Interviewer: The target is acyl-CoA thioesterase from Campylobacter: MKEYKFRARFYDADPMGVMWHGNYVKLCEDARCEFWRDAGYTYMQMRDDGFIYPIIKMEFKFIAPILFDDEVAVSIELLECDTIIKFSYRIKSPSGALLAKATTSQAAVELDSKRTLYEIPPQLRACADKILAEKNSVSKISATNEISAENEISVANKAAPEQDRSQNAAANEILPSNNGQ

The starting minibinder is: SEIEIEFPEEIPASSLEELYEQLREAVKAMPRLSERIAESGDFERGRDSLEFLIRQLKQLEIQILRKELNENN

Structure prediction before any mutation:
Amino acid sequence: MKEYKFRARFYDADPMGVMWHGNYVKLCEDARCEFWRDAGYTYMQMRDDGFIYPIIKMEFKFIAPILFDDEVAVSIELLECDTIIKFSYRIKSPSGALLAKATTSQAAVELDSKRTLYEIPPQLRACADKILAEKNSVSKISATNEISAENEISVANKAAPEQDRSQNAAANEILPSNNGQ
Amino acid sequence: SEIEIEFPEEIPASSLEELYEQLREAVKAMPRLSERIAESGDFERGRDSLEFLIRQLKQLEIQILRKELNENN
């Protein structure tokens, strides 16, 4: 999981001085931009290749307020990258307190035709498959140990899709990523 | 407090032919996605992609029907 630091800026402050909810969208977008830049395949390169990735769903859970001029850390994780690109986010205070959780889902769109792509472009797939393969190796080790120790059957049934649309909106100020995590 | 935002499902297409082409692409993608999910051994990583593709197929059927009905009026 990658983590990036940002300074909370009130663009449109609510009456209590708490960060306006739209700024959470901007924090998530800035984190995605840094994530892909660190992975070596930026949104600018994706656009140059002819593809954009609009948000089709977002979900936010607000746990505690972010105050004006606070520094926040956004932890970001790629959960899925196939027909849908899904990220999870955790927004934390400098002390490590959880302030908010989010997910975003994006679809791939061919820029010239505006058509939704049901198979992501090869450059994105290569980058994402490397990231997800590293996670899968760790998950396999943990799952094997859990099954051996407990001899339990766990059934999970999730059917709630998350969709939103937002791409390359106005930038927040990005702090250098110098935190050791 | 929770907020969930979901954009409209309407697929942008100017013609019935474009809708059918999009439908063909969705049908072709389904077995490839299914194979990738099976190969990964991690069903969670493909769940939302599969759900999205299924919803796209349903939406394409709706929009094709509507466009055919409008052309008959």

Designer: All structures and outcomes here are computed, and none is measured in an assay.

Interviewer: The first mutant carries p.Glu2Trp, p.Glu4Ser, p.Glu21Lys and p.Arg32Glu. On the binder's strand, Glu2 and Glu4 form salt bridges with target Lys61 and Lys57. On its first helix, Glu21 lies against target Arg115 and Arg32 pairs with target Glu119. What happens?

Designer: Predicted binding is far weaker, with no reliable placement of the binder. Every swap removes or reverses a charge facing an opposite one, which probably explains the loss.

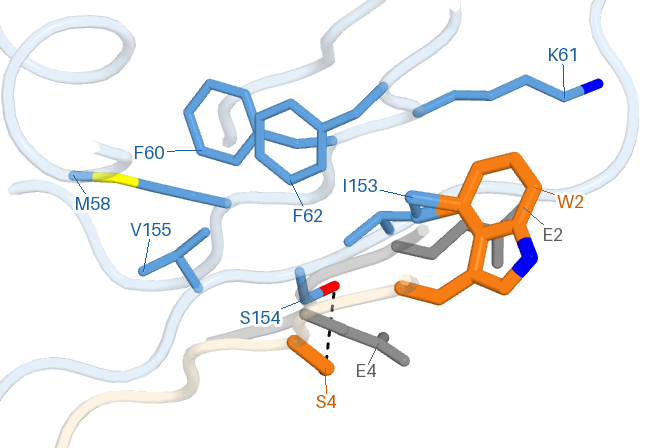
Swaps p.Glu4Ser and p.Glu2Trp near target Met58, Phe60, Lys61 and Phe62, with old side chains gray, new ones orange and target residues blue. These views use one predicted model apiece and draw its polar contacts as dashes; a bond that most other predictions lack is treated as absent in the text.

Interviewer: What about p.Ile5Leu, p.Glu25Val, p.Ala29Lys and p.Arg45His? Ile5 pairs backbones with target Met58, Ala29 rests on target Tyr118, Glu25 grazes that ring, and Arg45 brushes target Leu79 and Glu80.

Designer: It ranks much lower. Lys29 gains salt bridges to target Asp82 and Glu119, but the binder shifts, Leu5 loses Met58, and binder Gln22 loses its hydrogen bonds. The new charge pairs apparently cannot compensate.

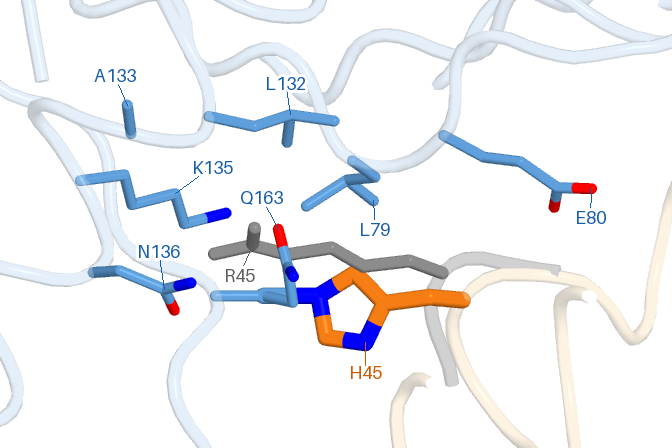
Swap p.Arg45His near target Leu79, Glu80 and Leu132.

Interviewer: Next come p.Phe7Ile and p.Glu18Asp. Phe7 lies against target Ile55, Ile56 and Arg165 and bonds to the Ile56 backbone, while Glu18 hardly reaches target Arg115.

Designer: This pair is expected to reduce affinity. Asp18 bridges to Arg115, but Ile7 moves over to target Val109, and the strand loses backbone bonds to target Ile56, Phe60 and Phe62. That unzipping is the likely cost.

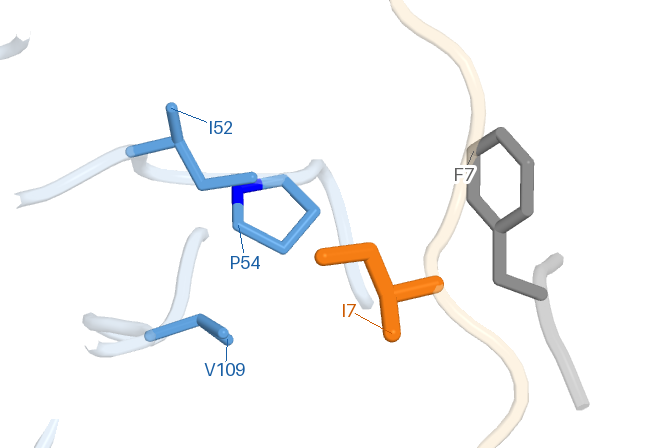
Swap p.Phe7Ile near target Pro54 and Val109, with the old binder laid onto the new pose.

Interviewer: And p.Phe7Leu at that same position, with p.Ser40Thr, where the serine has no lasting target contact?

Designer: It is a poorer predicted binder. Leu7 touches target Pro54 and Ile56 without the backbone bond, and binder Gln22 lets go of target Thr116 and Tyr118. Again, looser strand pairing may contribute.

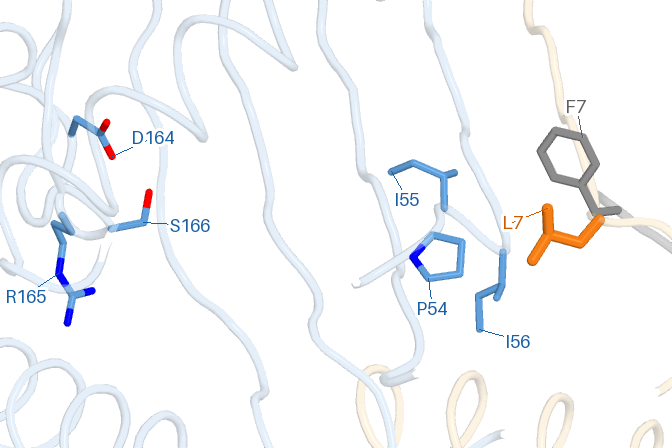
Swap p.Phe7Leu near target Pro54, Ile55 and Ile56.

Interviewer: Consider p.Glu6His, p.Ala26His, p.Glu51Gly and p.Arg55Phe. Glu6 leans on target Lys57 and Ala26 on target Tyr118. The other two make no consistent contact.

Designer: By the model, it is less likely to bind. Both histidines keep those partners, though the binder shifts. The contacts offer no clear cause, but glycine could destabilize the second helix.

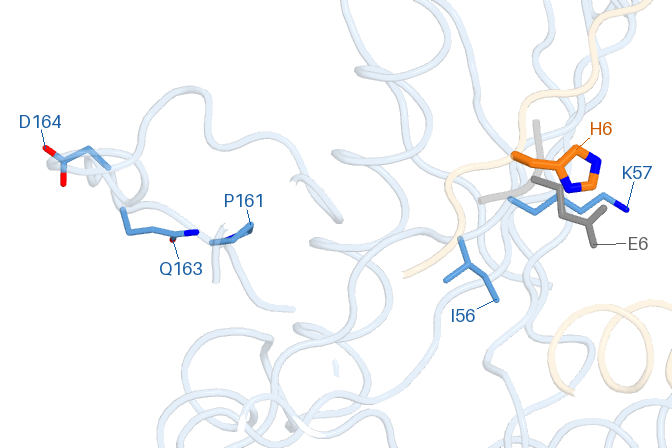
Swap p.Glu6His near target Ile56 and Lys57.

Interviewer: Now p.Phe7Ile joins p.Glu9Leu, p.Pro12Val and p.Arg24Gly. Phe7 sits on target Ile55 and Ile56. In the following loop, Glu9 has no stable partner and Pro12 skims target Lys114. Arg24 has no stable partner either.

Designer: Predicted binding is stronger, and this becomes the baseline. Ile7 keeps the backbone bond to Ile56, Val12 settles against Lys114, and Leu9 covers target Pro54, Ile56, Val109 and Thr116. Burying that largely nonpolar patch plausibly outweighs the lost hydrogen bonds of binder Gln22. Since Ile7 also appears in a losing mutant, its companions seem to matter, though none is isolated.

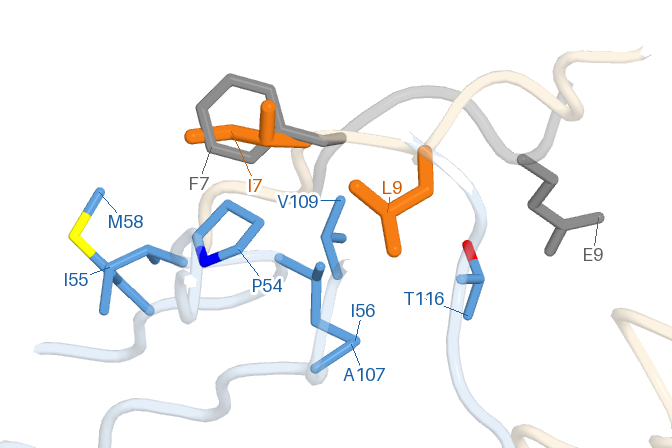
Swaps p.Phe7Ile and p.Glu9Leu near target Pro54, Ile56, Val109 and Thr116.

Interviewer: How about p.Glu6Gln, p.Leu9Phe, p.Glu21Asp and p.Asp48Lys? Glu6 touches target Lys57, Leu9 covers that patch, and Glu21 and Asp48 pair with target Arg115 and Lys86, respectively.

Designer: This ranks lower than the baseline. Gln6 and Phe9 keep broadly similar contacts, but the shorter Asp21 scarcely reaches Arg115, and Lys48 brings positive charge near both lysines. Poorer charge matching is a reasonable explanation.

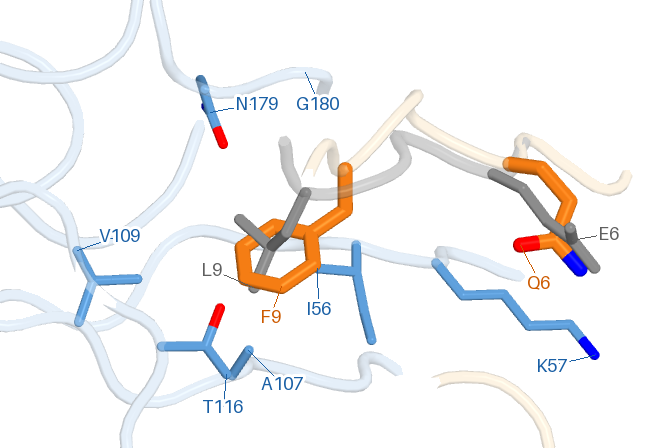
Swaps p.Leu9Phe and p.Glu6Gln near target Ile56, Lys57, Ala107 and Val109.

Interviewer: What of p.Glu18Asp with p.Ser40Thr? Glu18 now forms a salt bridge with target Arg115, and Ser40 still has no lasting contact.

Designer: Together they are expected to enhance affinity, and both enter the baseline. Asp18 keeps the bridge, and Thr40 finds no partner. The binder shifts so that its Ile7 reaches target Ile55 and its Arg32 engages target Asp82 and the Tyr118 backbone. The gain may come from this reseating. Each swap also occurs in an earlier losing mutant, so context seems important.

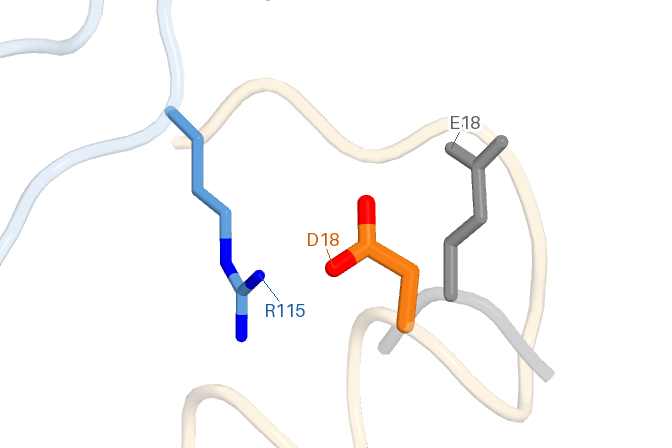
Swap p.Glu18Asp beside target Arg115.

Interviewer: Take p.Ile5Leu with p.Arg32Ala. Ile5 rests on target Met58, while Arg32 bridges target Asp82 and Glu119 and bonds to the Tyr118 backbone.

Designer: Predicted binding is weaker. This time Leu5 preserves the Met58 contacts, whereas Ala32 gives up the arginine's polar network, making it the likelier cause.

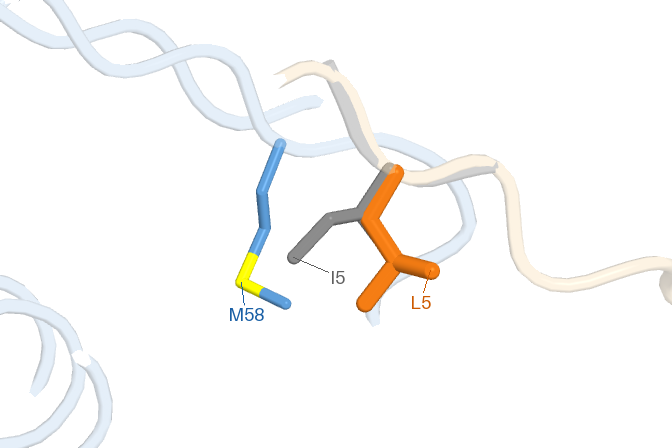
Swap p.Ile5Leu beside target Met58.

Interviewer: Then there are p.Ile3Glu and p.Glu68Lys. Ile3 nestles against target His21, Phe60 and Phe62, and Glu68 has no regular partner.

Designer: The mutant is far less likely to bind, by the model, and has no dependable pose. A charge probably suits that aromatic cluster poorly.

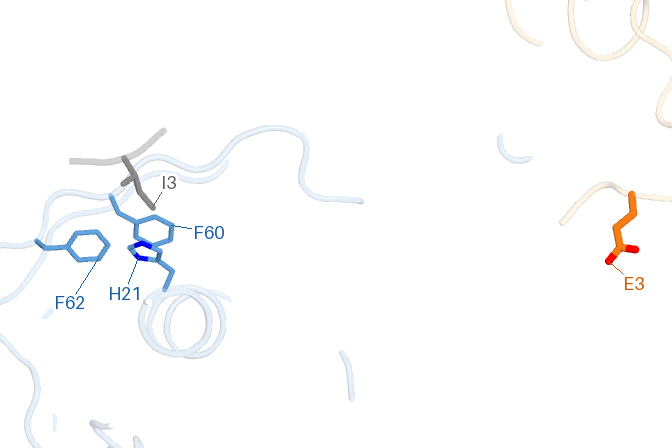
Swap p.Ile3Glu near target His21, Phe60 and Phe62, with the mutant laid onto the baseline pose.

Interviewer: Suppose p.Ile3Glu comes instead with p.Glu17Ala, at another position without steady contact?

Designer: It ranks lower, though less drastically. Glu3 hydrogen-bonds to target His21 and retains its backbone bond to target Phe60, but no longer packs against that residue. Both results suggest a nonpolar side chain belongs here. The contacts don't explain their different severity.

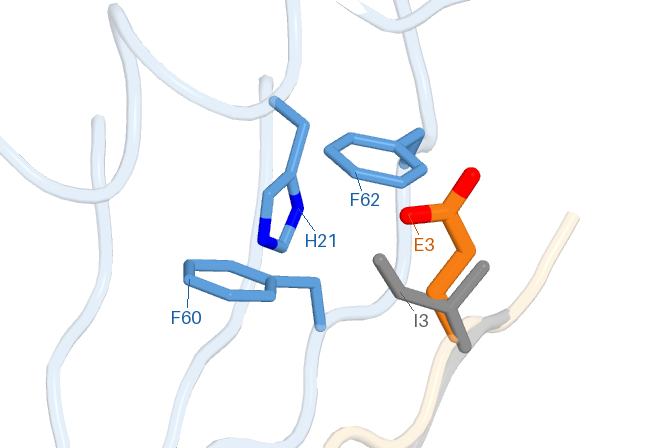
Swap p.Ile3Glu near target His21, Phe60 and Phe62.

Interviewer: Another mutant combines p.Ile7Val, p.Glu21Ile, p.Gln22Tyr and p.Phe52His. Ile7 touches target Ile55 and Ile56, and Glu21 and Gln22 meet target Arg115. Phe52, on the second helix, sits among target Ile56, Thr83, Ile84, Ala107 and Tyr118.

Designer: It is a much poorer predicted binder, and its placement is uncertain. A polar histidine in that mostly hydrophobic site is suspect, but the smaller valine and the removed acid could matter too.

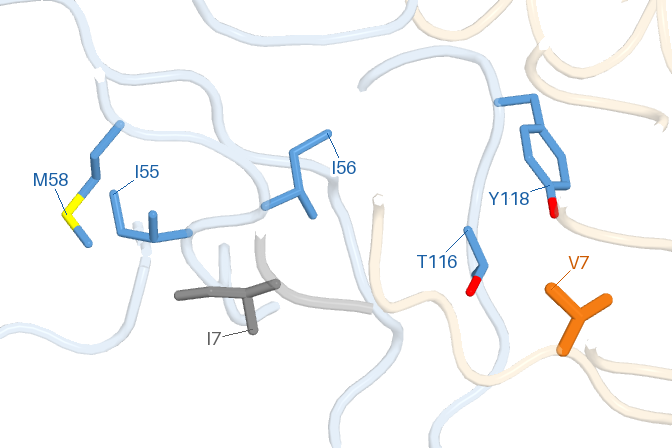
Swap p.Ile7Val near target Ile55 and Ile56, with the mutant laid onto the baseline pose.

Interviewer: What do p.Glu25Ala and p.Ser49Ala do? Glu25 just grazes target Tyr118, while Ser49 hydrogen-bonds to target Glu80 and touches target Ile84.

Designer: Predicted binding is about the same, so the baseline stays. Ala25 rests on Tyr118, and Ala49 keeps Ile84 but loses the hydrogen bond. Either that bond matters little or the new packing offsets it.

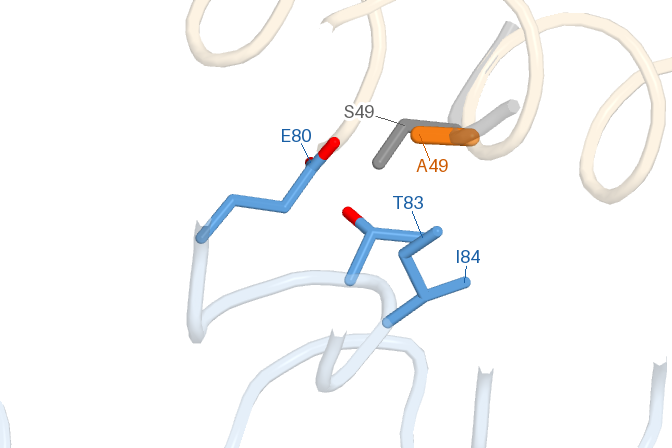
Swap p.Ser49Ala near target Glu80, Thr83 and Ile84.

Interviewer: And p.Asp18Ser, p.Ala26Val, p.Arg32Lys and p.Leu60Phe? Asp18 pairs with target Arg115, and Arg32 with target Asp82 and Glu119. Ala26 lies on target Tyr118, which Leu60 only brushes.

Designer: They are expected to reduce affinity sharply, leaving no trustworthy pose. Serine removes a charge, lysine may not reproduce arginine's spread of bonds, and the bulkier residues might crowd Tyr118. Their effects cannot be separated.

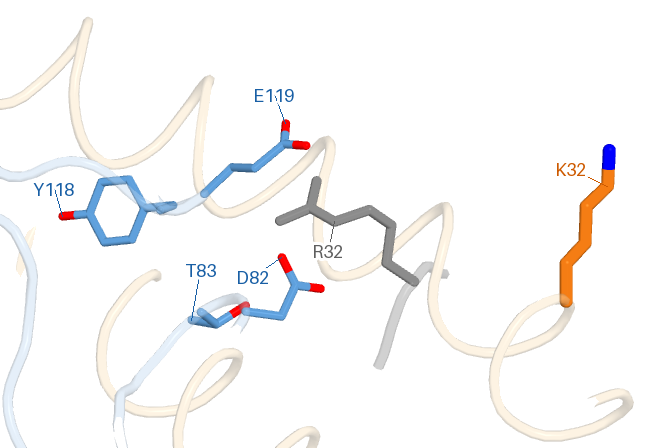
Swap p.Arg32Lys near target Asp82, Tyr118 and Glu119, with the mutant laid onto the baseline pose.

Interviewer: How do p.Ile3Pro and p.Glu21Arg fare? Ile3 occupies the target's aromatic cluster, and Glu21 pairs with target Arg115.

Designer: This mutant ranks lower. Pro3 keeps a backbone bond to target Phe60 but loses the packing, and binder Ser1 loses its bond to target Phe62. Arg21 faces a like charge. Strand fraying and repulsion probably both contribute.

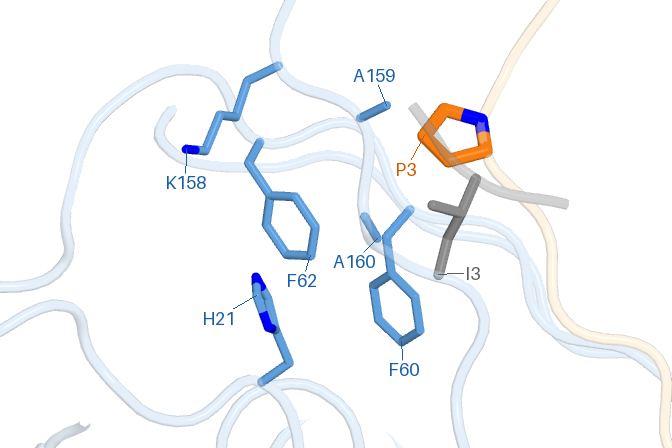
Swap p.Ile3Pro near target His21, Phe60 and Phe62.

Interviewer: Which design comes out best overall?

Designer: The baseline carrying p.Phe7Ile, p.Glu9Leu, p.Pro12Val, p.Glu18Asp, p.Arg24Gly and p.Ser40Thr. It ranks far higher than the start, with a confidently predicted interface.

Its sequence is: SEIEIEIPLEIVASSLEDLYEQLGEAVKAMPRLSERIAETGDFERGRDSLEFLIRQLKQLEIQILRKELNENN

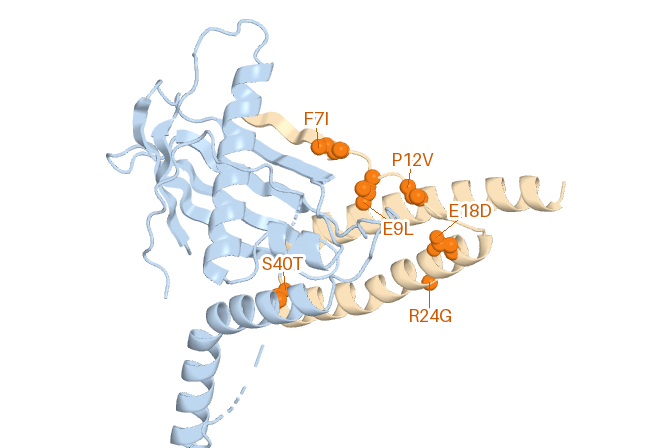
The whole final complex, with the target pale blue, the binder pale orange and side chains that differ from the start as orange spheres.

Interviewer: What does this target want from a binder?

Designer: The predictions favor a strand that pairs backbones with target Ile56, Met58, Phe60 and Phe62, with nonpolar side chains at binder positions 3, 5 and 7. Beside it, they favor binder Leu9 over target Ile56, Val109 and Thr116, and binder Phe52 between target Ile84 and Tyr118.

Around this core, the preferred design matches charges. Binder acids at 18 and 21 face target Arg115, those at 4 and 48 face target Lys57, and binder Arg32 spans target Asp82 and Glu119.

The predictions argue against charge or proline at binder position 3, a polar replacement for binder Phe52, like charges facing each other, and anything that loosens the strand. Since every mutant combines swaps, these preferences remain inferences.